Editing an antibody against a resolvase HTH domain protein

The target is a resolvase HTH domain-containing protein from unclassified Candidatus Saccharibacteria, possibly just one domain of it: MTIKKAIGRPPKVDMKTIYKLADALQHSSTVSDACRHANISRDTYYRYLNSEPVFKERMETAKANQYRLVSFMTLF

The starting antibody Fv, with VH and VL each numbered sequentially: VH: QVQLVQSGAEVKKPGSSVKVSCKASGGSSSLYLVSWVRQAPGQGLEWMGGIIPSLGKTNYAQKFQGRVTITADESTSTAYMELSSLRSEDTAVYYCARLELRPGSELKAYWGRGTLVTVSS VL: DIQMTQSPSTLSASVGDRVTITCRASEGINDNLAWYQQKPGKAPKLLIYKASTLLSGVPSRFSGSRSGTEFTLTISSLQPDDFATYYCQQYYGSSATFGGGTKVEIK

Predicted starting complex, target first:
């Protein structure tokens, strides 16, 4: 697949990359650390975040899950 | 599915300490917390404390503050609860419970079978 | 600490009955209230969290509700598997308190 904008960019963010990013973010990694773990740049991360609704939803859900768990800290 | 395997029953003398383990087998690396709840014979449930290992965050019930230490070793998927300065009133079944936050905001809850700790002279 | 007053302590019922168990918090806890079922010799089982949200796999005959600081667990039609002890638990802020329990017995 090509992009009508500046093509020649690195390979598309695939599902493996998305999984690595989401896993890192929900385990309290910074965006920088998550990107390093998934072998993509911060620029690529934010580009996808701003242009790909499914990618955005997955990243926001991963970050939100961390905060949701704290709200259950004393449950049980 | 996740199973929580707790260490075996213990008999302790007053003034000593006990450390109970709770290993998650078949486990996930998803976001989770582990809580410790005890139940004295014939009595109700009592929350002791918990840990979110990924955040390094622990909370303890005020009643146990200073006597309880809850830790986790993520490399072995094992949580620990250590209770010091044991008294006869600490005789109880000690349960670990694990709450996992799964994709799609799904919660999964798991319980260990309990560990009987008997404190007697 | 927040006290949880659970009533009744014991309840006798027949299969098919509508069962209602109440917990009252000594102060506001928002919706941070959970319900548990426990059978003798077994670990507790989480039924409901956030006052009214059923955990996946819990039968739909269980429901929870809130009115102010009063919380109710309802079993719409009691089944043989439902004879057990039920506990409420507040999990507001940095503390947790269980109610005293309600034993549901066969009539």
């Amino acid at each position: 697949m090509t992009i009508k904008k500046a093509i020649g960019r690195p390979p598309k963010v695939d599902m493996k990359t998305i999984y690595k990013l989401a896993d890192a973010l929900q385990h309290s990694s910074t965006v920088s650390d998550a990107c390093r773990h998934a072998n993509i740049s911060r620029d690529t991360y934010y580009r996808y975040l701003n242009s790909e609704p499914v990618f955005k939803e997955r990243m926001e859900t991963a970050k939100a899950n961390q905060y949701r768990l704290v709200s259950f800290m004393t449950l049980f | 599915q996740v199973q929580l395997v707790q260490s075996g029953a213990e008999v302790k003398k007053p003034g000593s300490s006990v450390k109970v383990s709770c290993k998650a087998s078949g486990g996930s690396s998803s976001l989770y917390l582990v809580s410790w709840v005890r139940q004295a014979p014939g009595q109700g449930l009592e929350w002791m404390g918990g840990i979110i290992p990924s955040l390094g965050k622990t909370n303890y019930a005020q009643k146990f503050q200073g006597r309880v230490t809850i830790t986790a070793d993520e490399s072995t998927s094992t949580a620990y609860m250590e209770l010091s300065s044991l008294r006869s009133e600490d005789t109880a079944v000690y349960y670990c419970a694990r709450l996992e936050l799964r994709p799609g905001s799904e919660l999964k809850a798991y319980w260990g079978r309990g560990t009987l700790v008997t404190v007697s002279s | 600490d927040i006290q949880m007053t659970q009533s009744p302590s014991t309840l006798s019922a027949s299969v098919g009955d509508r069962v209602t168990i109440t917990c009252r918090a000594s102060e506001g806890i928002n919706d941070n209230l959970a319900w548990y079922q426990q059978k003798p010799g077994k670990a507790p089982k989480l039924l409901i969290y956030k006052a009214s949200t059923l955990l996946s796999g819990v039968p739909s005959r269980f429901s929870g509700s809130r009115s102010g600081t009063e919380f109710t667990l309802t079993i719409s039609s009691l089944q043989p598997d439902d004879f057990a002890t039920y506990y409420c638990q507040q999990y507001y802020g940095s503390s947790a308190t269980f109610g005293g329990g309600t034993k549901v017995e066969i009539k």

Every structure here, and every gain, loss or tie, is a computational estimate rather than a measurement.

1. The first round makes S95E in VL CDR-L3, where Ser95 has no known contacts because the starting design cannot be placed reliably on the target. Is any binding benefit predicted? No benefit, no harm. The placement stays uncertain with the acidic side chain, and the starting design remains the parent.

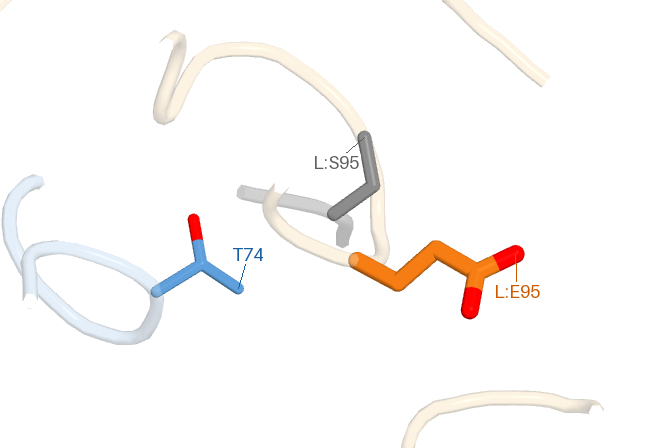
VL S95E near target Thr74, with the old side chain gray, the new one orange and the target's residues blue. Only one of the repeated predictions is pictured each time, with dashes for its possible hydrogen bonds; only those that persist from model to model count as bonds in the text.

2. S35Y replaces a small VH CDR-H1 residue, its partners also unknown, with an aromatic ring. Is it true that this would impair recognition? True, recognition is predicted to suffer. Neither version has a dependable pose, so contacts cannot explain why. The edit is dropped.

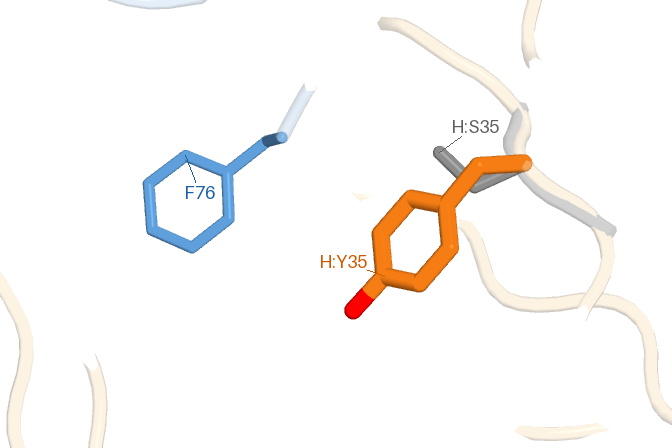
VH S35Y and target Phe76, with the old binder laid onto the new pose.

3. S29N exchanges one polar residue for another in VH CDR-H1, again with no contacts to go on. How does this variant bind compared with the parent? About the same, by prediction. The complex is still unsettled, and Ser29 stays.

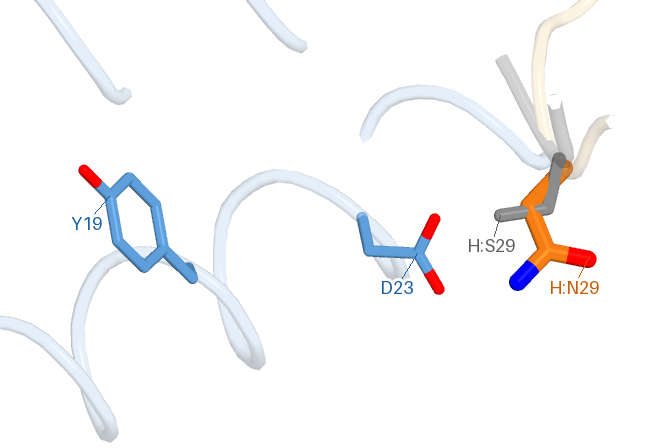
VH S29N with target Tyr19 and Asp23.

4. G50Y adds a ring at VH Gly50 in CDR-H2, whose place against the target is undefined. What is the likely impact on binding? Negative, the prediction says. Tyrosine may need more room than this position offers, but without a trustworthy pose that is a guess. Gly50 is kept.

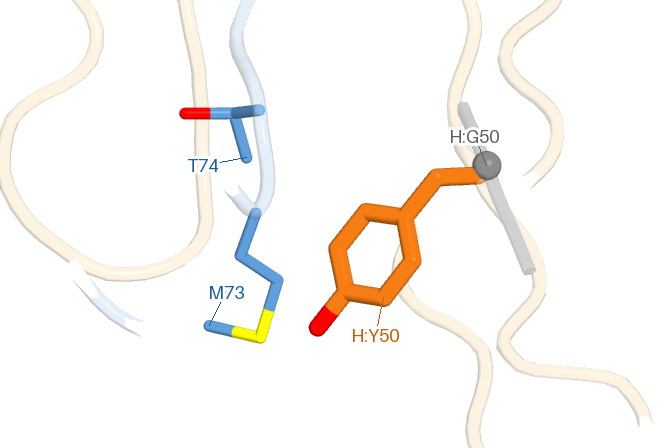
VH G50Y with target Met73 and Thr74, the old binder laid onto the new pose.

5. L101M changes VH Leu101 in CDR-H3, which likewise has no assignable contacts. Does binding benefit? Yes, a predicted benefit, and a well-defined complex appears. Met101 lies against target Asn65, Arg68 and Leu69, while its backbone hydrogen-bonds to Gln26. Unbranched and flexible, methionine may fit this helical surface more easily than leucine. This variant becomes the parent.

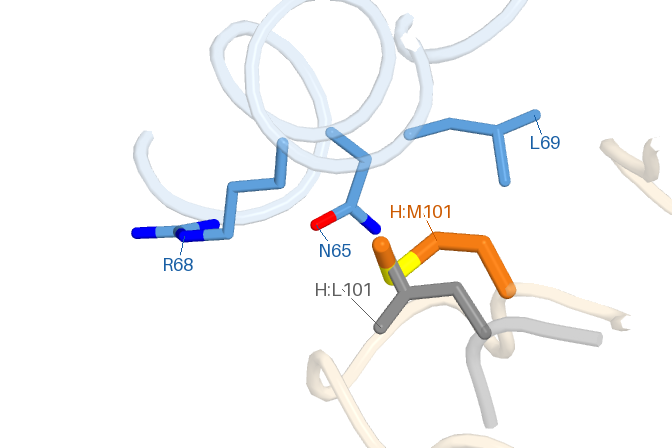
VH L101M with target Asn65, Arg68 and Leu69.

6. G104L gives a side chain to VH Gly104 in CDR-H3, which only grazes target Thr61. Would recognition be impaired? No, it is predicted to improve. Leu104 rests against target Arg58, probably using the nonpolar stretch of that long side chain. Elsewhere, VH Leu33 trades target Phe76 for Met73, and VH Ser105 loses a hydrogen bond to target Arg68. The new packing seems to outweigh that loss, and the edit joins L101M in the parent.

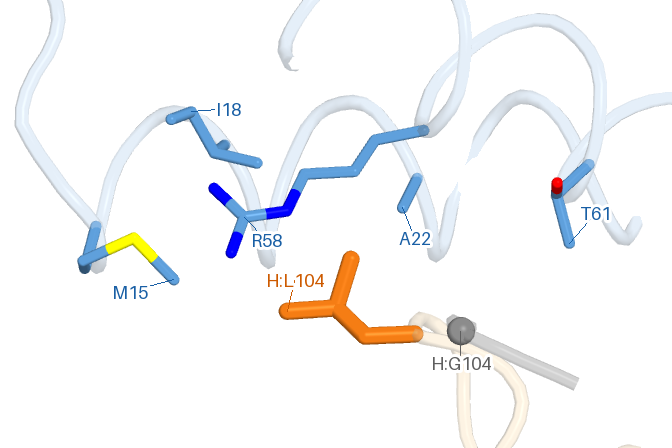
VH G104L with target Met15, Ile18, Ala22, Arg58 and Thr61.

7. G93N alters VL Gly93 in CDR-L3, which brushes target Thr74. How does the variant's binding compare? It is modelled to match the parent's. Asn93 finds no lasting partner, so its amide apparently has little to offer here. The parent is unchanged.

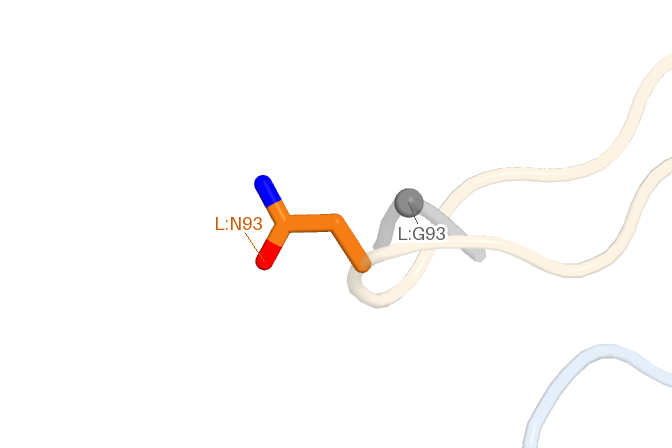
VL G93N, with no target residue close enough to draw.

8. G50L revisits VH Gly50, now seen in faint contact with target Met73. How would you describe the impact on binding? Strongly negative, by prediction. Leu50 meets target Met73 and Thr74, and VH Leu33 regains Phe76, but VH Ile52 loses Met73 and VH Pro103 loses its backbone hydrogen bond to Asn65. Since tyrosine also fared poorly, bulk here probably displaces the target's tail. Glycine stays.

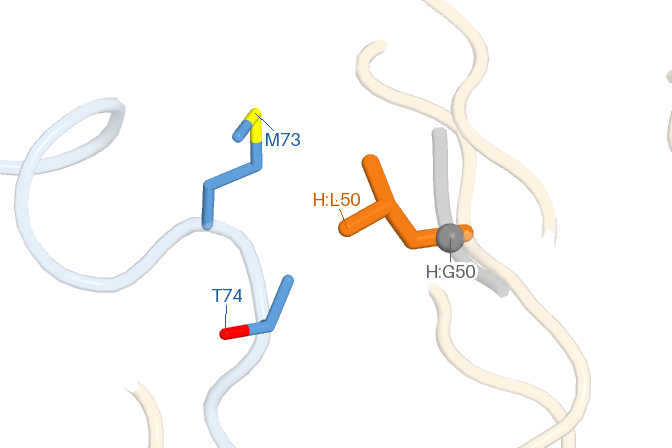
VH G50L with target Met73 and Thr74.

9. S30Y enlarges VH Ser30 in CDR-H1, which hydrogen-bonds to target His27. Is there anything to gain? No, it is a large predicted liability. Tyr30 hardly reaches His27. VH Leu31 gains a backbone hydrogen bond to that histidine, and VH Leu33 and Leu55 pick up target Phe76 and Tyr67, respectively. However, VH Leu31 and Met101 both leave target Asn65, and Met101 loses its bond to Gln26. The ring seems to shift a loop that serine held in place, and is not kept.

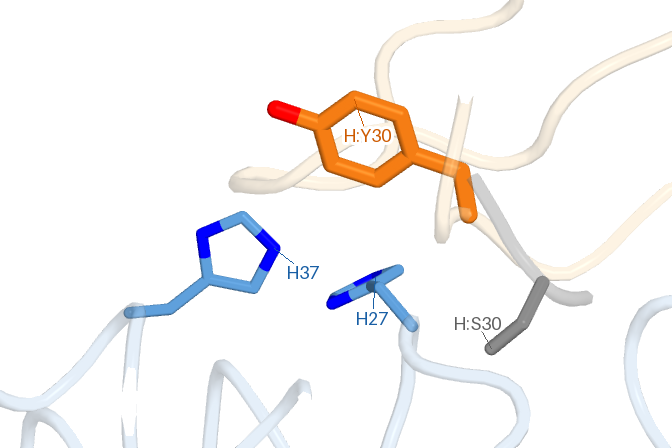
VH S30Y with target His27 and His37, the old binder laid onto the new pose.

10. S35Y returns on the current parent, where VH Ser35 hydrogen-bonds to the backbone of target Leu75 and sits against Phe76. Would it impair recognition in this setting? Yes, severely, according to the prediction. Tyr35 holds no stable target contact. VH Val37 and Ala97 lose target Phe76, and VH Trp47 loses Thr74, though VH Leu104 gains Ala22. The ring likely crowds the pocket for the target's tail, consistent with round 2. Ser35 remains.

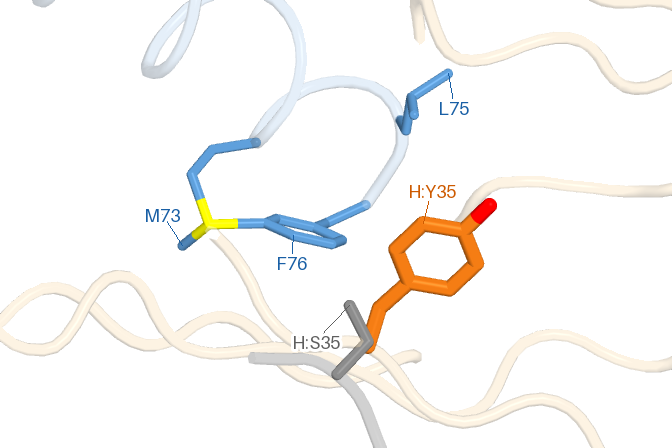
VH S35Y with target Met73, Leu75 and Phe76.

11. N59D puts a negative charge on VH Asn59 in CDR-H2, which leans on target Met73. How does this variant bind relative to the parent? Much as the parent does, in the model. Asp59 keeps the contact, suggesting that their shared shape matters more than charge. The edit is not carried forward.

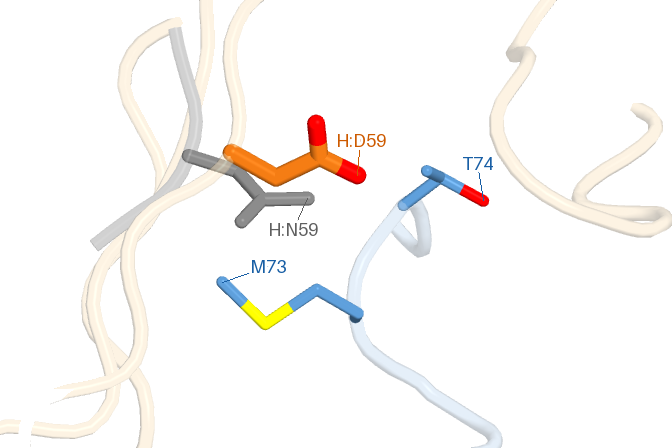
VH N59D with target Met73 and Thr74.

12. Y91L replaces VL Tyr91 in CDR-L3, which lies against target Phe72, Thr74 and Leu75 and bonds to Thr74 through its backbone. What effect on binding would you expect? The predicted effect is sharply negative, and the complex no longer has a reliable pose. Leucine is hydrophobic but presumably cannot supply the ring's broad, flat surface. Tyr91 is retained.

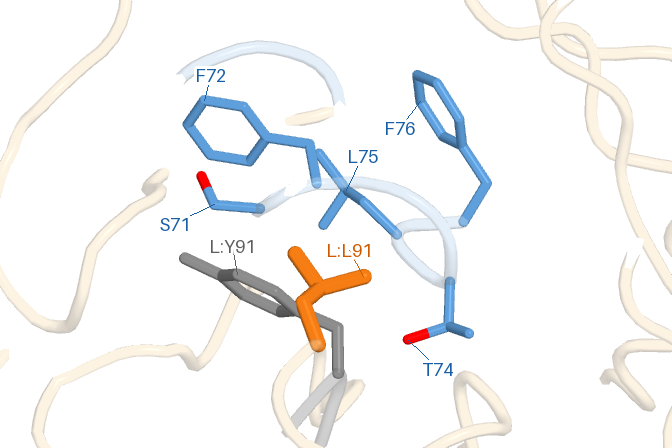
VL Y91L with target Ser71 through Phe72 and Thr74 through Phe76, the variant laid onto the earlier design's pose.

13. Y91E tries an acid at the same VL tyrosine, with its hold on target Phe72, Thr74 and Leu75. Any binding benefit? None; the predicted cost is large. Glu91 touches only Leu75, the backbone bond to Thr74 disappears, and VH Pro103 loses its bond to target Asn65. Charge may suit this largely nonpolar patch poorly, but the missing ring is what both replacements share. Tyrosine stays.

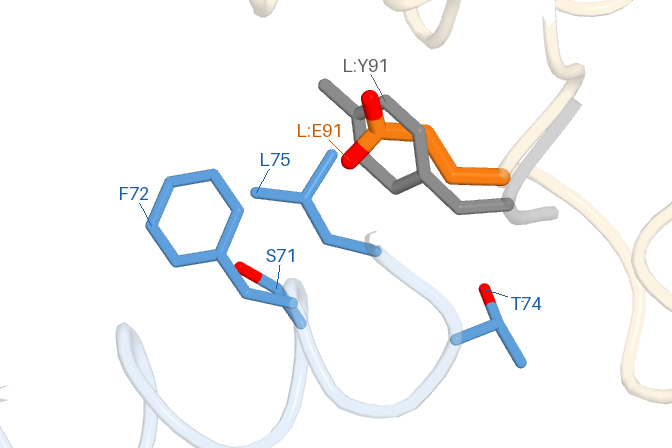
VL Y91E with target Ser71, Phe72, Thr74 and Leu75.

14. V34I slightly enlarges VH Val34 in CDR-H1, which has no persistent contact with the target. Is it fair to say recognition would suffer? No, it is predicted to hold steady. Ile34 also stays clear of the target, and although VH Leu99 gains target Leu75, that appears to matter little. The parent keeps valine.

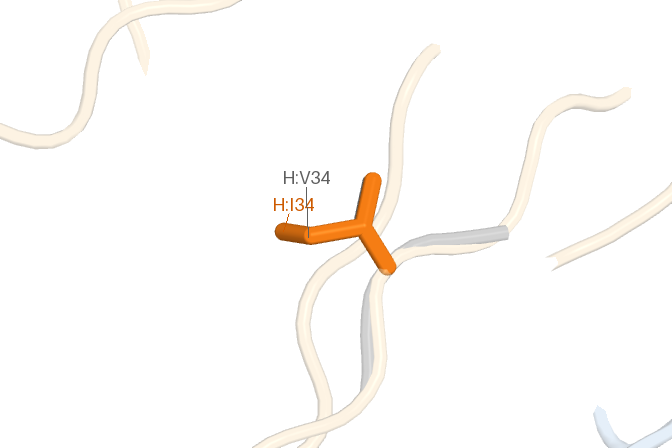
VH V34I, with no target residue near enough to draw.

15. L33Y changes VH Leu33 in CDR-H1, which nestles against target Phe72 and Met73. How does the variant bind compared with the parent? More weakly, by prediction. Tyr33 contacts target Leu69, Met73 and Phe76 and hydrogen-bonds to the backbones of Met73 and Leu75. Yet it gives up Phe72, VH Ser35 loses its bond to Leu75, VH Leu55 leaves Gln66, and VH Pro103 loses its bond to Asn65. Tyrosine seems to win contacts at its neighbors' expense, and is set aside.

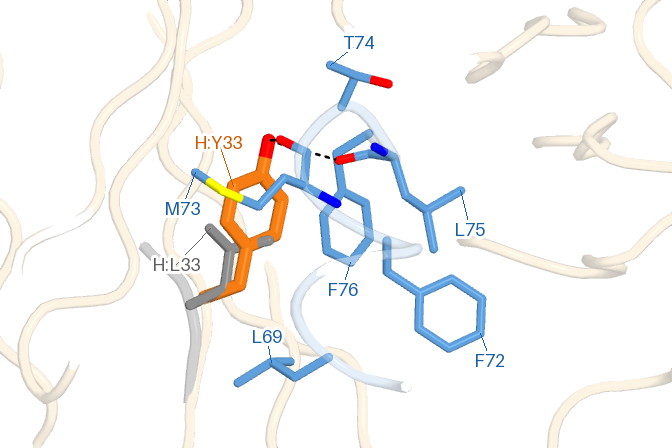
VH L33Y with target Leu69 and Phe72 through Phe76.

16. T58S removes a methyl group from VH Thr58 in CDR-H2, which just skims target Met73. What is the impact on binding? Negligible, the model suggests. Ser58 skims Met73 too. VH Pro103 loses its bond to target Asn65, so that loss alone probably does not explain the earlier declines. Thr58 stays.

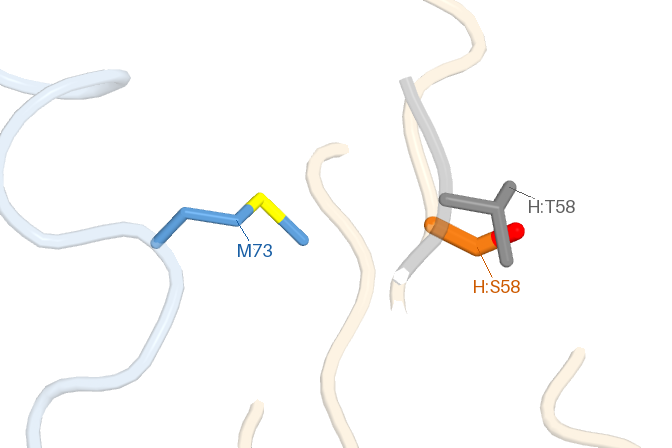
VH T58S with target Met73.

17. S105G strips the side chain from VH Ser105 in CDR-H3, which lightly touches target Thr61, Asn65 and Arg68. Does binding benefit? Yes, a large predicted benefit. The Gly105 backbone hydrogen-bonds to target Arg68, while VH Met101 loses its bond to Gln26. Glycine permits backbone angles that serine disfavors, which may let the loop settle closer to the arginine. The edit is kept.

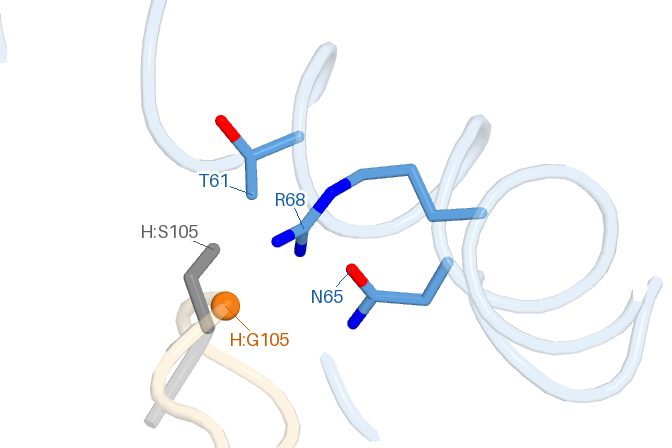
VH S105G with target Thr61, Asn65 and Arg68.

The best design overall carries VH L101M/G104L/S105G and is predicted to bind far better than the start, in a well-defined pose: VH: QVQLVQSGAEVKKPGSSVKVSCKASGGSSSLYLVSWVRQAPGQGLEWMGGIIPSLGKTNYAQKFQGRVTITADESTSTAYMELSSLRSEDTAVYYCARLEMRPLGELKAYWGRGTLVTVSS VL: DIQMTQSPSTLSASVGDRVTITCRASEGINDNLAWYQQKPGKAPKLLIYKASTLLSGVPSRFSGSRSGTEFTLTISSLQPDDFATYYCQQYYGSSATFGGGTKVEIK

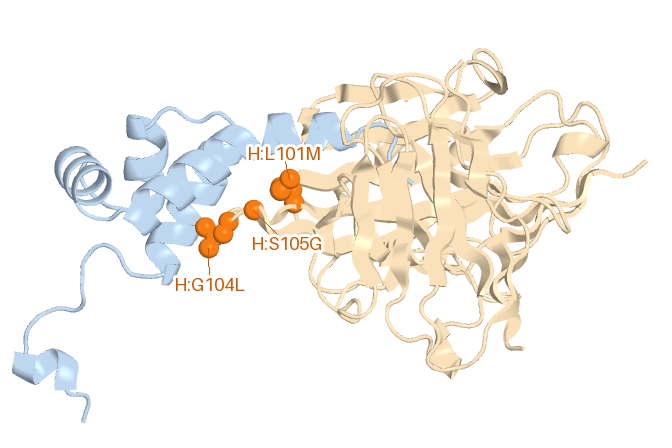
The whole final complex, with the target pale blue, the binder pale orange and side chains that differ from the start as orange spheres.

What does this target want from a binder? The predictions favor a pocket between VH and VL for its mostly hydrophobic tail, Phe72 to Phe76. Target Phe76 is enclosed by residues including VH Val37, Ala97, Leu99 and Trp111 and VL Tyr36, Leu46 and Phe98, while VH Ser35 and VL Tyr36 and Gln89 hydrogen-bond to the tail's backbone. Around the tail, the preferred choices are an aromatic tyrosine at VL 91, a small serine at VH 35, glycine at VH 50 and leucine at VH 33.

Along the target's helices, the predictions favor flexible methionine at VH 101 against Asn65, Arg68 and Leu69, leucine at VH 104 against Arg58, and glycine at VH 105 offering its backbone to Arg68. VH Pro103 covers target Tyr19, Ala22, Asp23 and Gln26, and the small, polar VH Ser30 bonds to His27.

They argue against tyrosine at VH 30, 33 or 35, bulk at VH 50, and removing the ring at VL 91. An added contact is expected to help only when the surrounding fit largely survives it.